# Fitting a nanobody to a yippee-like protein

The target, protein yippee-like from gobies (Gobiidae), or possibly one domain of it, presents a site where greasy side chains lie beside charged ones. Burying nonpolar surface pays only if the shapes fit, while burying a charge costs energy unless it finds a partner. A binder must solve both problems at once.

Target sequence: MDRQWMTFHCEKCNTVLGDGLSVCGEVKSINCIVLLKVTKDIVINDKKETGQKGDLAHCIYSVLSCRCCRSVVGRIIVSSSAQFSNYRSLFLLQKSKINCYLLDSTSLVKATSMSFDVKPLVESMKEMMLKFETIKSRITYVKQELANSTFSSC

Starting nanobody: QVQLQESGGGLVQPGGSLRLSCAASGFTSWINVMGWFRQAPGKEREFVAASWRRIGETNYADSVKGRFTISTDNAKNTVYLQMNSLNSGDTAVYYCAAGFGPVGVRNLEEYMFYWGQGTQVTVSS

Folding the sequences together gives this model.
């Protein structure tokens, strides 16, 4: 599946939170998609939290919430063990809180049923920078298509 | 398309101070790190300081630790470099750079996709 042709939506209110162009990975142990950027409809909570259990134990992070419905949709790691050090400052969206809209098949699927390919971070960034105008145009187009369908932004 | 505009360079006496500013404009949502590099005549460009603006982490070259402080104003997409106790070894063109890279990575220059035109800092007796 070409992840460039999908958008990520809050499972509660369908607000657009990101797109497949921004995906740089997946953390299966905590069931998260890793994004380089998100839309303005993600709010970073200013309160820091400390992980209590599991693989996030002792990590310090901020909670990400949907601006429109206030649902918690993920985390941004501030401080971590070596296991998660490469994910600091990236947006980790909880797959159980996310639906994927697939433009090619015009279908909506749960992010939990998806697996995400990863290019090396530097390669992905260089590719996106070389195609900046194309990426901007595609993002604008997808937002218009979603506004004309059952999905909307806040 | 991101554009970076430096300001604040100039001539200063040894022991003096300068504050450099760099404002980013355009499509800045992809940027997680901004920083400063410098190049003296006949030398390779070298890292000075960086700030990972989403989480507030910073890193400094050993030659400037304790003398230089990097800070950010995220509302203005601006990074600052406060340079104190300047000496002749600090004379260089200072470049602002912005990009996306892992926190604390050693080869940070490879993750900088946007560069300013540079601002001259001259420390002379």
């Amino acid at each position: 599946m070409d992840r460039q042709w999908m958008t990520f939506h809050c499972e509660k209110c369908n607000t657009v939170l990101g797109d497949g162009l921004s995906v740089c990975g997946e953390v299966k142990s905590i069931n998260c998609i890793v994004l380089l950027k998100v839309t303005k409809d993600i709010v970073i909570n200013d309160k820091k939290e400390t992980g209590q259990k599991g693989d996030l134990a002792h990590c310090i992070y901020s909670v990400l919430s949907c601006r429109c419905c206030r649902s918690v949709v993920g985390r941004i790691i501030v401080s971590s063990s070596a296991q998660f050090s490469n994910y600091r400052s990236l947006f980790l969206l909880q797959k159980s809180k996310i639906n994927c809209y697939l433009l090619d098949s015009t279908s909506l699927v749960k992010a939990t049923s998806m697996s995400f390919d990863v290019k090396p971070l530097v390669e992905s960034m260089k590719e996106m920078m070389l195609k900046f105008e194309t990426i901007k145009s595609r993002i604008t187009y997808v937002k218009q298509e979603l506004a004309n369908s059952t999905f909307s932004s806040c | 398309q991101v554009q970076l505009q430096e300001s604040g360079g100039g001539l200063v006496q040894p022991g003096g101070s300068l504050r450099l500013s760099c404002a980013a404009s355009g499509f800045t949502s992809w940027i997680n790190v901004m920083g400063w590099f410098r190049q003296a005549p006949g030398k390779e460009r070298e890292f000075v300081a960086a700030s990972w603006r989403r989480i507030g982490e910073t890193n400094y070259a050993d030659s400037v630790k304790g003398r230089f402080t990097i800070s950010t104003d995220n509302a203005k997409n601006t990074v600052y470099l406060q340079m104190n106790s300047l000496n002749s070894g600090d004379t260089a063109v200072y470049y602002c750079a912005a990009g996306f890279g892992p926190v604390g990575v050693r080869n940070l220059e490879e993750y900088m996709f946007y560069w300013g035109q540079g601002t001259q800092v001259t420390v002379s007796s």

Residues are numbered sequentially along each chain, without an antibody numbering scheme. All structures and effects here come from comparing computed models, and none is measured. Each step mutates the incumbent, the best nanobody so far.

## Step 1: Ser29 to Asp

Ser29 lies in CDR1, the first binding loop. Its contacts are unknown because the starting design has no reliable docked position. Predicted affinity is essentially unchanged. The variant also fails to settle on the target, and the start remains the incumbent.

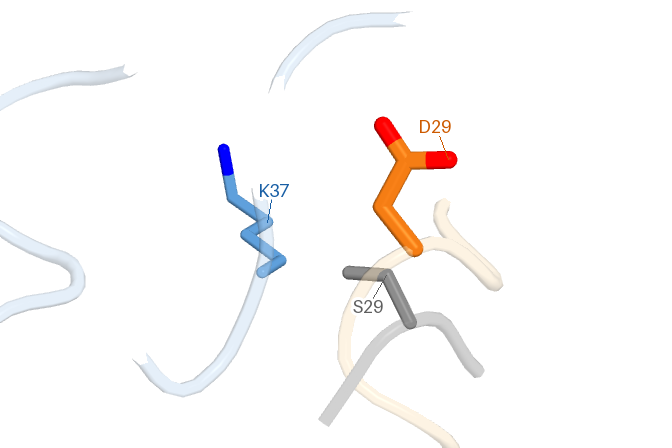
Ser29 to Asp near target Lys37, with the old side chain gray, the new one orange and target residues blue. These views use one predicted model apiece and draw its polar contacts as dashes; the discussion ignores those that don't recur across predictions.

## Step 2: Phe100 to Leu

Phe100, in CDR3, likewise has no assignable partners yet. With a smaller aliphatic side chain in place of its ring, predicted affinity decreases. The binding mode is still uncertain, so contacts cannot explain the loss.

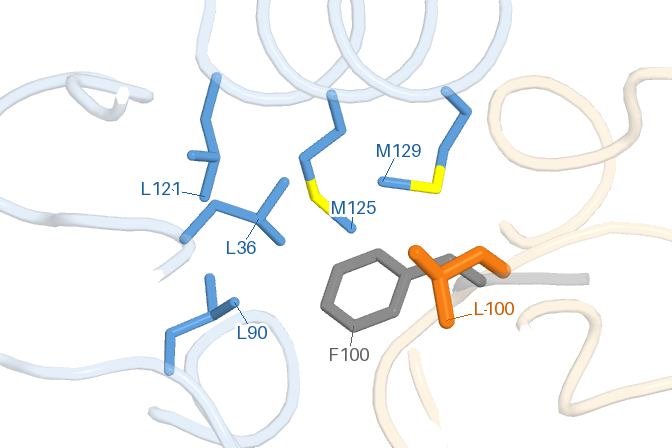
Phe100 to Leu, with target Leu36, Leu90 and Met125.

## Step 3: Thr28 to Asp

Thr28 is another CDR1 residue without defined contacts. The mutant is expected to be a stronger binder and becomes the incumbent. A credible complex now appears, although Asp28 only grazes target Phe132. So light a touch hardly explains the gain, which may come indirectly through the loop's shape.

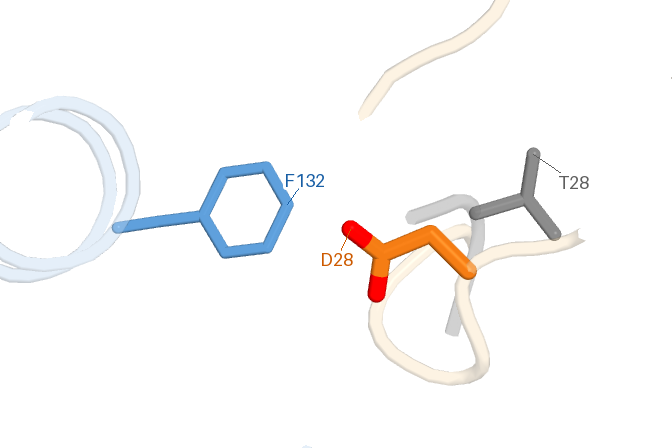
Thr28 to Asp beside target Phe132.

## Step 4: Val103 to Tyr

Val103, in CDR3, rests against target Arg88. Predicted affinity decreases, and the model no longer places the nanobody with confidence. A tyrosine ring may be too bulky for the space that valine fills.

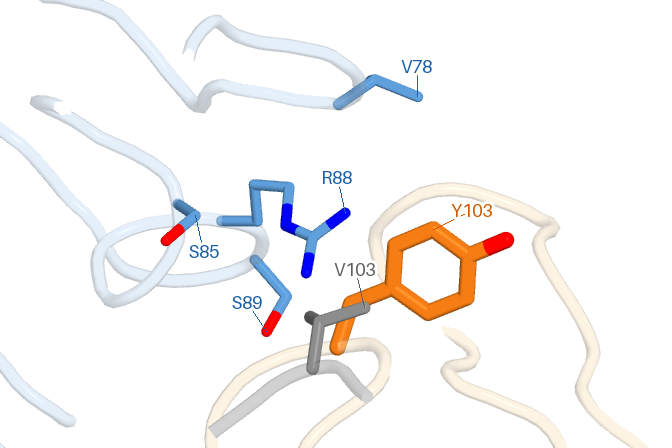
Val103 to Tyr, with target Val78, Ser85, Arg88 and Ser89.

## Step 5: Phe100 to Ile

In the incumbent, Phe100 contacts a nonpolar cluster of target Leu36, Leu90 and Met125. Predicted affinity increases, and Ile100 is kept.

Isoleucine lies against target Met129, while the binder's Trp30 gains target Ile135 and Ile139. A compact side chain may let CDR1 settle closer. Size alone is not the explanation, since leucine fares poorly in step 2. Isoleucine's branch next to the backbone may matter, though the backgrounds also differ.

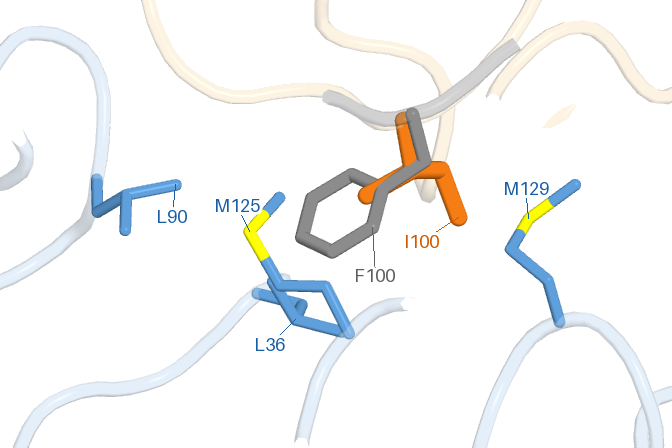
Phe100 to Ile, with target Leu36, Leu90, Met125 and Met129.

## Step 6: Phe113 to Leu

Phe113, late in CDR3, covers Met129 and Phe132 on a target helix. The leucine variant is expected to bind more strongly and takes over as incumbent.

Leu113 keeps both partners, and a backbone hydrogen bond appears between the binder's Glu110 and target Lys126. Trimming the ring probably lets the loop approach the helix while preserving its greasy contact.

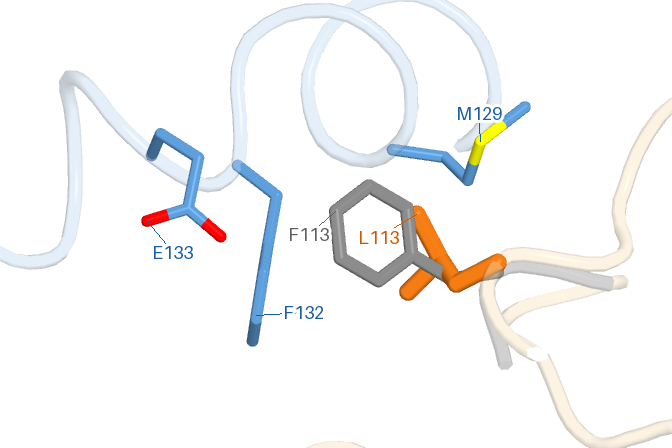
Phe113 to Leu, with target Met129, Phe132 and Glu133.

## Step 7: Trp30 to Asp and Leu113 to Phe

Trp30, in CDR1, spans target Ser22, Leu36, Lys37, Met128, Phe132, Ile135 and Ile139. Leu113 contacts target Met129 and Phe132. Predicted affinity decreases sharply.

Asp30 retains only target Lys37, now through a salt bridge. Phe113 extends to target Glu133 and Lys136, but Glu110's backbone hydrogen bond disappears. An ion pair probably cannot replace the nonpolar surface that tryptophan buries, although Phe113 is already disfavored and the two effects are not separated.

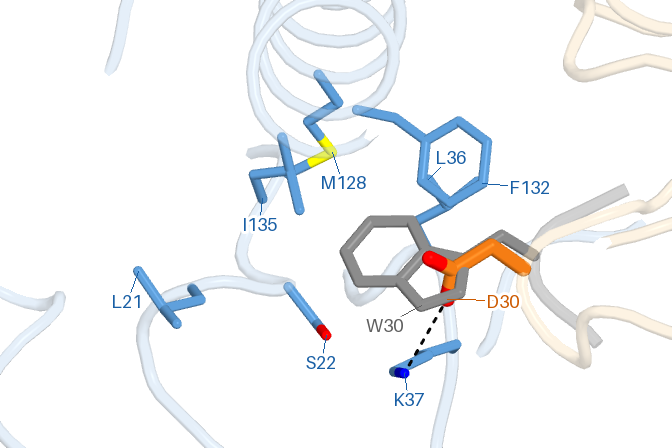
Trp30 to Asp, with target Leu36, Lys37, Met128, Phe132 and Ile135.

## Step 8: Ile100 to Phe

Ile100 now touches target Leu36, Met129 and Phe132. Restoring the ring gives what is expected to be a weaker binder.

Phe100 contacts target Leu36, Met128 and Met129, but Trp30 lets go of target Ile135 and Ile139. This mirrors step 5 and suggests that position 100 influences how well the tryptophan seats.

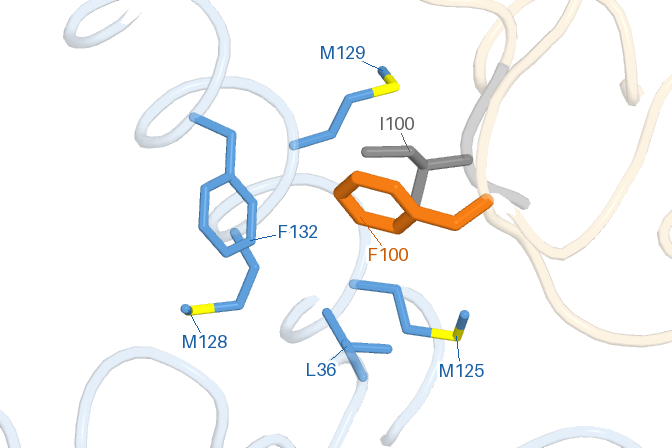
Ile100 to Phe, with target Leu36, Met128, Met129 and Phe132.

## Step 9: Tyr111 to Asn

Tyr111, in CDR3, lies against target Lys126. The result is a large decrease in predicted affinity.

Asn111 touches target Met129 instead, and Glu110 loses its backbone hydrogen bond to Lys126. Lysine has a hydrocarbon stem below its charged tip, which a ring can probably cover much better than a short amide.

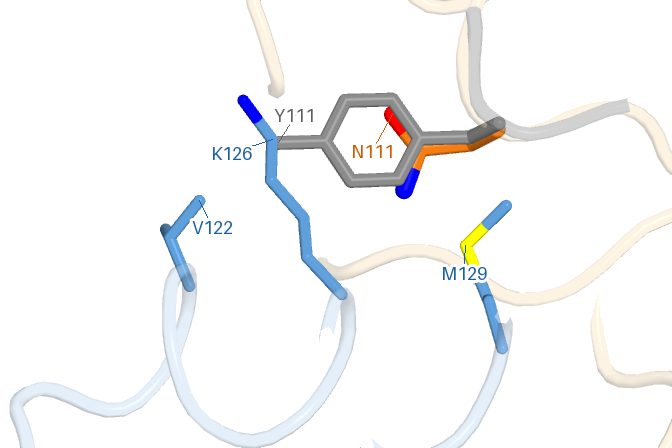
Tyr111 to Asn, with target Val122, Lys126 and Met129.

## Step 10: Tyr111 to His

Tyr111, still on target Lys126, is now exchanged for a smaller ring. Predicted affinity decreases, though less than with asparagine.

His111 preserves the lysine contact, and the binder's Arg54 and Ile55 gain target Ile76. Even so, the more polar imidazole seems a poorer cover for lysine than a six-membered ring.

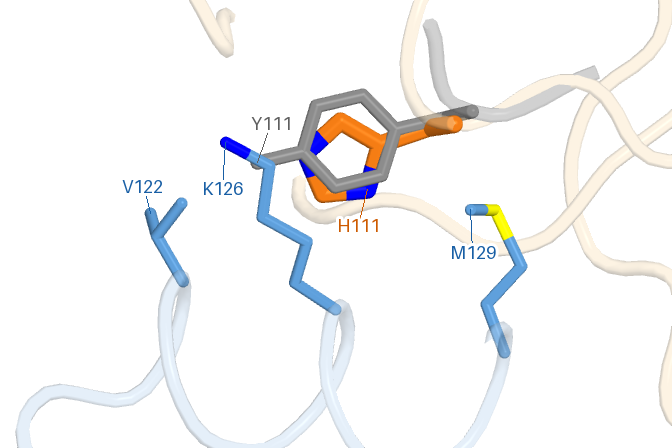
Tyr111 to His, with target Val122, Lys126 and Met129.

## Step 11: Val103 to Lys and Glu110 to Trp

In CDR3, Val103 contacts target Arg88, while Glu110 holds target Lys126 by a salt bridge and a backbone hydrogen bond. This variant is expected to be a far weaker binder.

No dependable docked arrangement remains. One mutation brings a positive charge toward an arginine and the other removes a lysine's counterion, so either or both could be responsible.

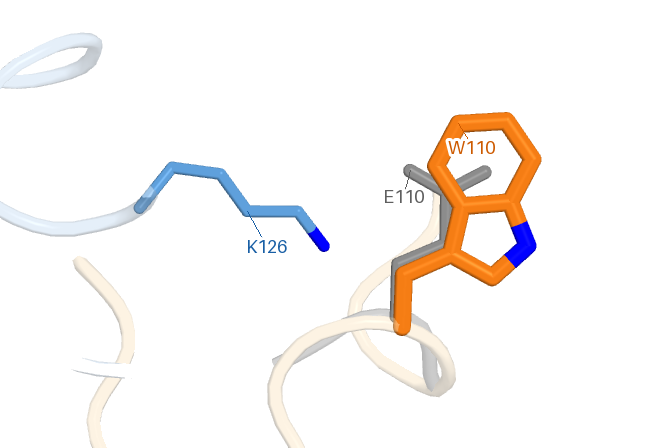
Glu110 to Trp beside target Lys126, with the variant overlaid on the earlier design's pose.

## Step 12: Arg54 to Tyr and Tyr111 to Phe

Arg54, in CDR2, contacts target Phe91 and hydrogen-bonds to the backbone of target Ser89. Tyr111 leans on target Lys126. Predicted affinity increases, and both mutations are carried forward.

Tyr54 lies across target Ile44, Ile76 and Phe91, a nonpolar patch on the strands that plausibly suits a ring better than a charge. Phe111 keeps the lysine contact without a hydroxyl. The binder's Trp30, Asn32 and Ile55 also gain target Leu21, Leu36 and Ile76, respectively. Neither mutation is tested alone, so the credit belongs to the pair.

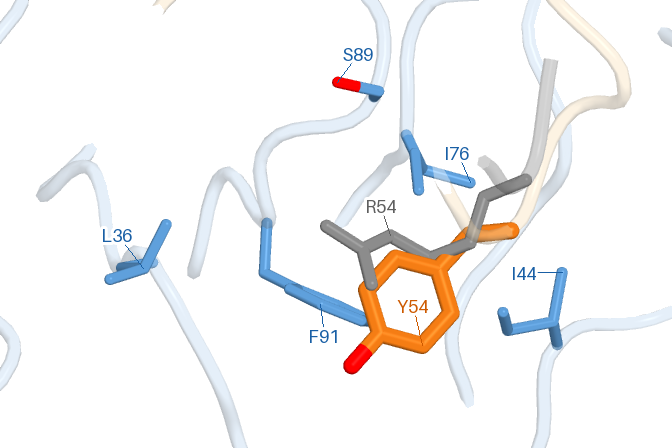
Arg54 to Tyr, with target Ile44, Ile76, Ser89 and Phe91.

## Step 13: Ile100 to Asn

Ile100 sits among target Leu36, Met129 and Phe132. With a polar side chain of similar size, predicted affinity decreases steeply.

The nanobody shifts, and Asn100 just brushes target Leu36. Asp28 loses target Phe132, and Trp30 loses target Leu21 and Ser22. These greasy surroundings probably offer an amide little in return for shedding its water.

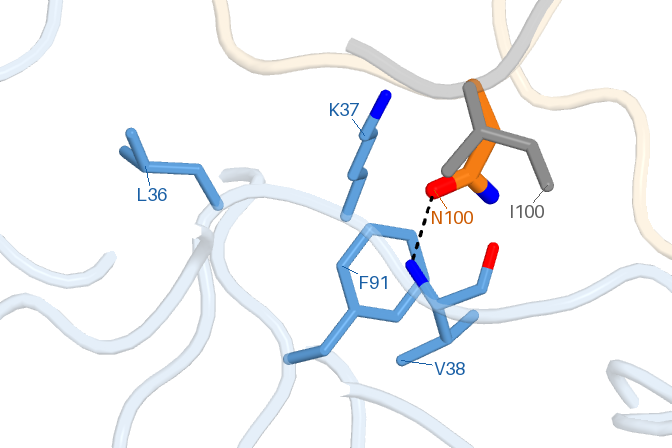
Ile100 to Asn, with target Leu36, Lys37, Val38 and Phe91, and the old binder overlaid on the new pose.

## Step 14: Gly104 to Tyr and Tyr114 to Asn

Both CDR3 residues make only light contact, Gly104 with target Asn86 and Tyr114 with target Phe132, Glu133 and Lys136. A much weaker binder is expected.

Tyr104 reaches target Arg88, but Asn114 finds no lasting partner. Val103 loses a backbone hydrogen bond to target Asn86, and the binder's Pro102 leaves target Val122. The loop may be distorted, though this pair cannot show which mutation is responsible.

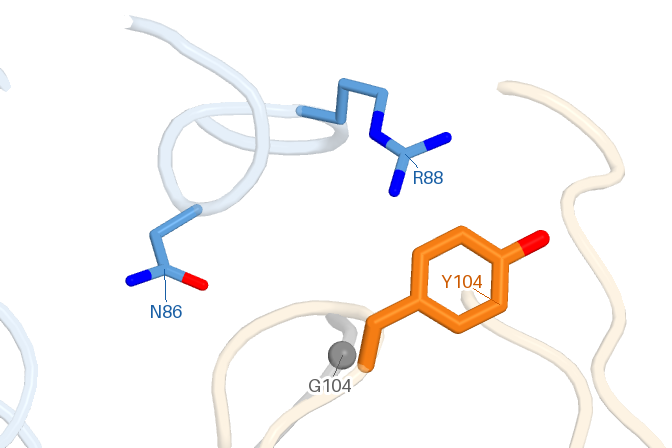
Gly104 to Tyr, with target Asn86 and Arg88.

## Step 15: Gly104 to Leu

Gly104, beside target Asn86, now changes alone. Predicted affinity decreases greatly.

Leu104 adds contacts with target Ser85 and Arg88, yet Val103 again loses its hydrogen bond to Asn86. Both replacements at 104 share this loss, suggesting that the loop needs glycine's small size or backbone freedom. A residue can matter while touching very little.

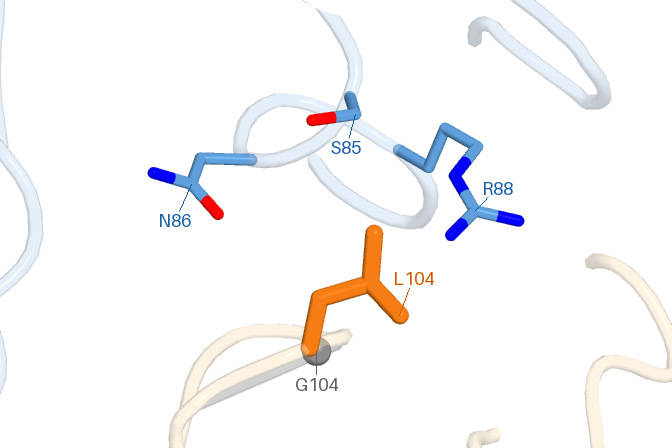
Gly104 to Leu, with target Ser85, Asn86 and Arg88.

## Step 16: Phe111 to Asn and Tyr114 to Arg

Phe111 covers target Lys126, and Tyr114 skims target Phe132, Glu133 and Lys136. The double mutant is expected to bind more weakly.

Asn111 makes only glancing contact with target Lys126 and Met129. New salt bridges join Arg114 to target Glu133 and Asp28 to target Lys136. Given step 9, the missing ring is the likely cost. The ion pairs may soften it, but Arg114 is not tested alone.

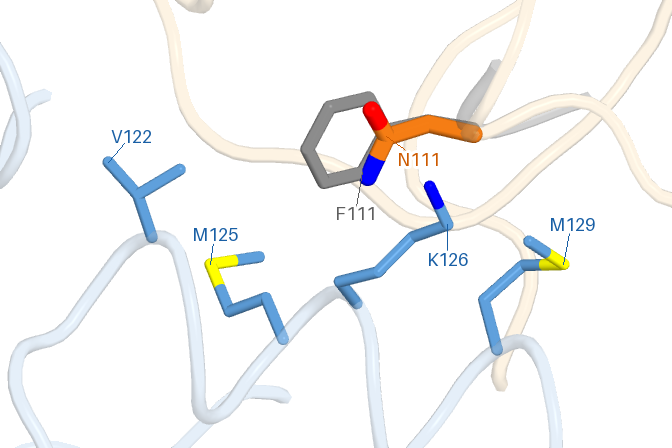
Phe111 to Asn, with target Val122, Met125, Lys126 and Met129.

## Step 17: Trp30 to Phe and Ile100 to Tyr

Trp30 fills a broad patch from target Leu21 to Ile139, and Ile100 adjoins it on target Leu36, Met129 and Phe132. Predicted affinity decreases by a wide margin.

Phe30 retains just target Lys37 and Phe132, and Tyr100 just target Leu36. Shrinking one side chain while enlarging the other apparently spoils the fit of both, though their shares of the loss are unknown.

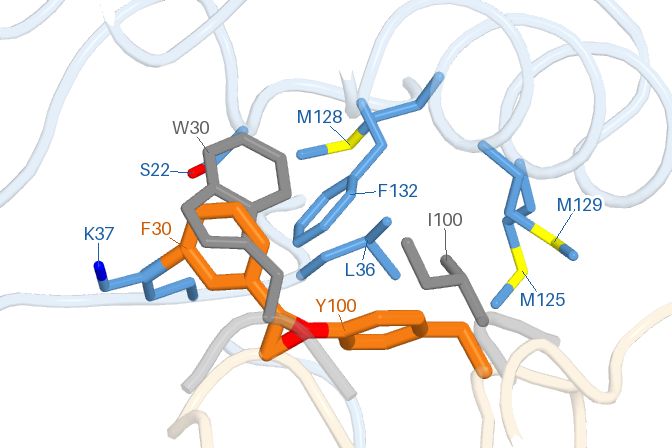
Trp30 to Phe and Ile100 to Tyr, with target Leu36, Lys37, Met128, Met129 and Phe132.

## The resulting design

The best design is the incumbent from step 12, carrying Thr28 to Asp, Arg54 to Tyr, Phe100 to Ile, Tyr111 to Phe and Phe113 to Leu. It has a confidently modelled interface and is expected to be a far stronger binder than the start.

Final nanobody: QVQLQESGGGLVQPGGSLRLSCAASGFDSWINVMGWFRQAPGKEREFVAASWRYIGETNYADSVKGRFTISTDNAKNTVYLQMNSLNSGDTAVYYCAAGIGPVGVRNLEEFMLYWGQGTQVTVSS

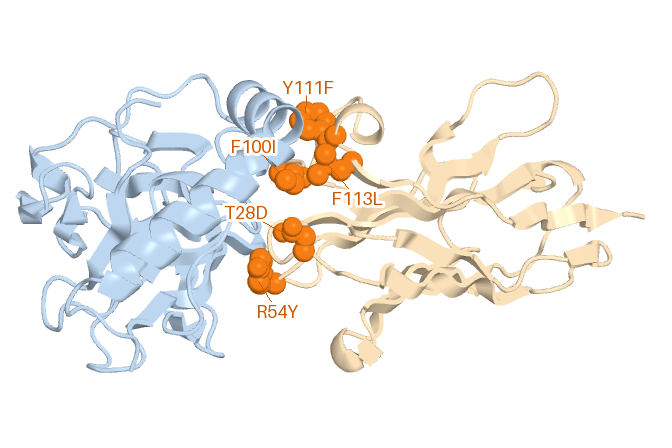
The final complex, with the target pale blue, the binder pale orange and side chains that differ from the start as orange spheres.

## What this target wants

The predictions favor a close nonpolar fit around target Leu36, Met129 and Phe132. The binder supplies it with a broad tryptophan at 30, isoleucine at 100 and leucine at 113, while Pro102 meets target Val122 and Met125. In CDR2, Tyr54 and Ile55 cover the hydrophobic strand surface around target Ile76.

The favored design also pairs the site's charges. The binder's Glu110 forms a salt bridge with target Lys126, against which a six-membered ring at 111 rests, and its Glu57 pairs with target Arg88. Compact Val103 and Gly104 appear to preserve the backbone hydrogen bond to target Asn86. Asp28 is favored for reasons its contacts leave unclear.

The models argue against rings at 100, 103 and 113, small polar residues at 100 and 111, and bulky side chains at 104. They also discourage giving up Trp30 or Glu110, although those are changed only alongside other mutations. Added contacts and salt bridges do not by themselves raise predicted affinity, so judge each mutation by what its neighbors keep as well.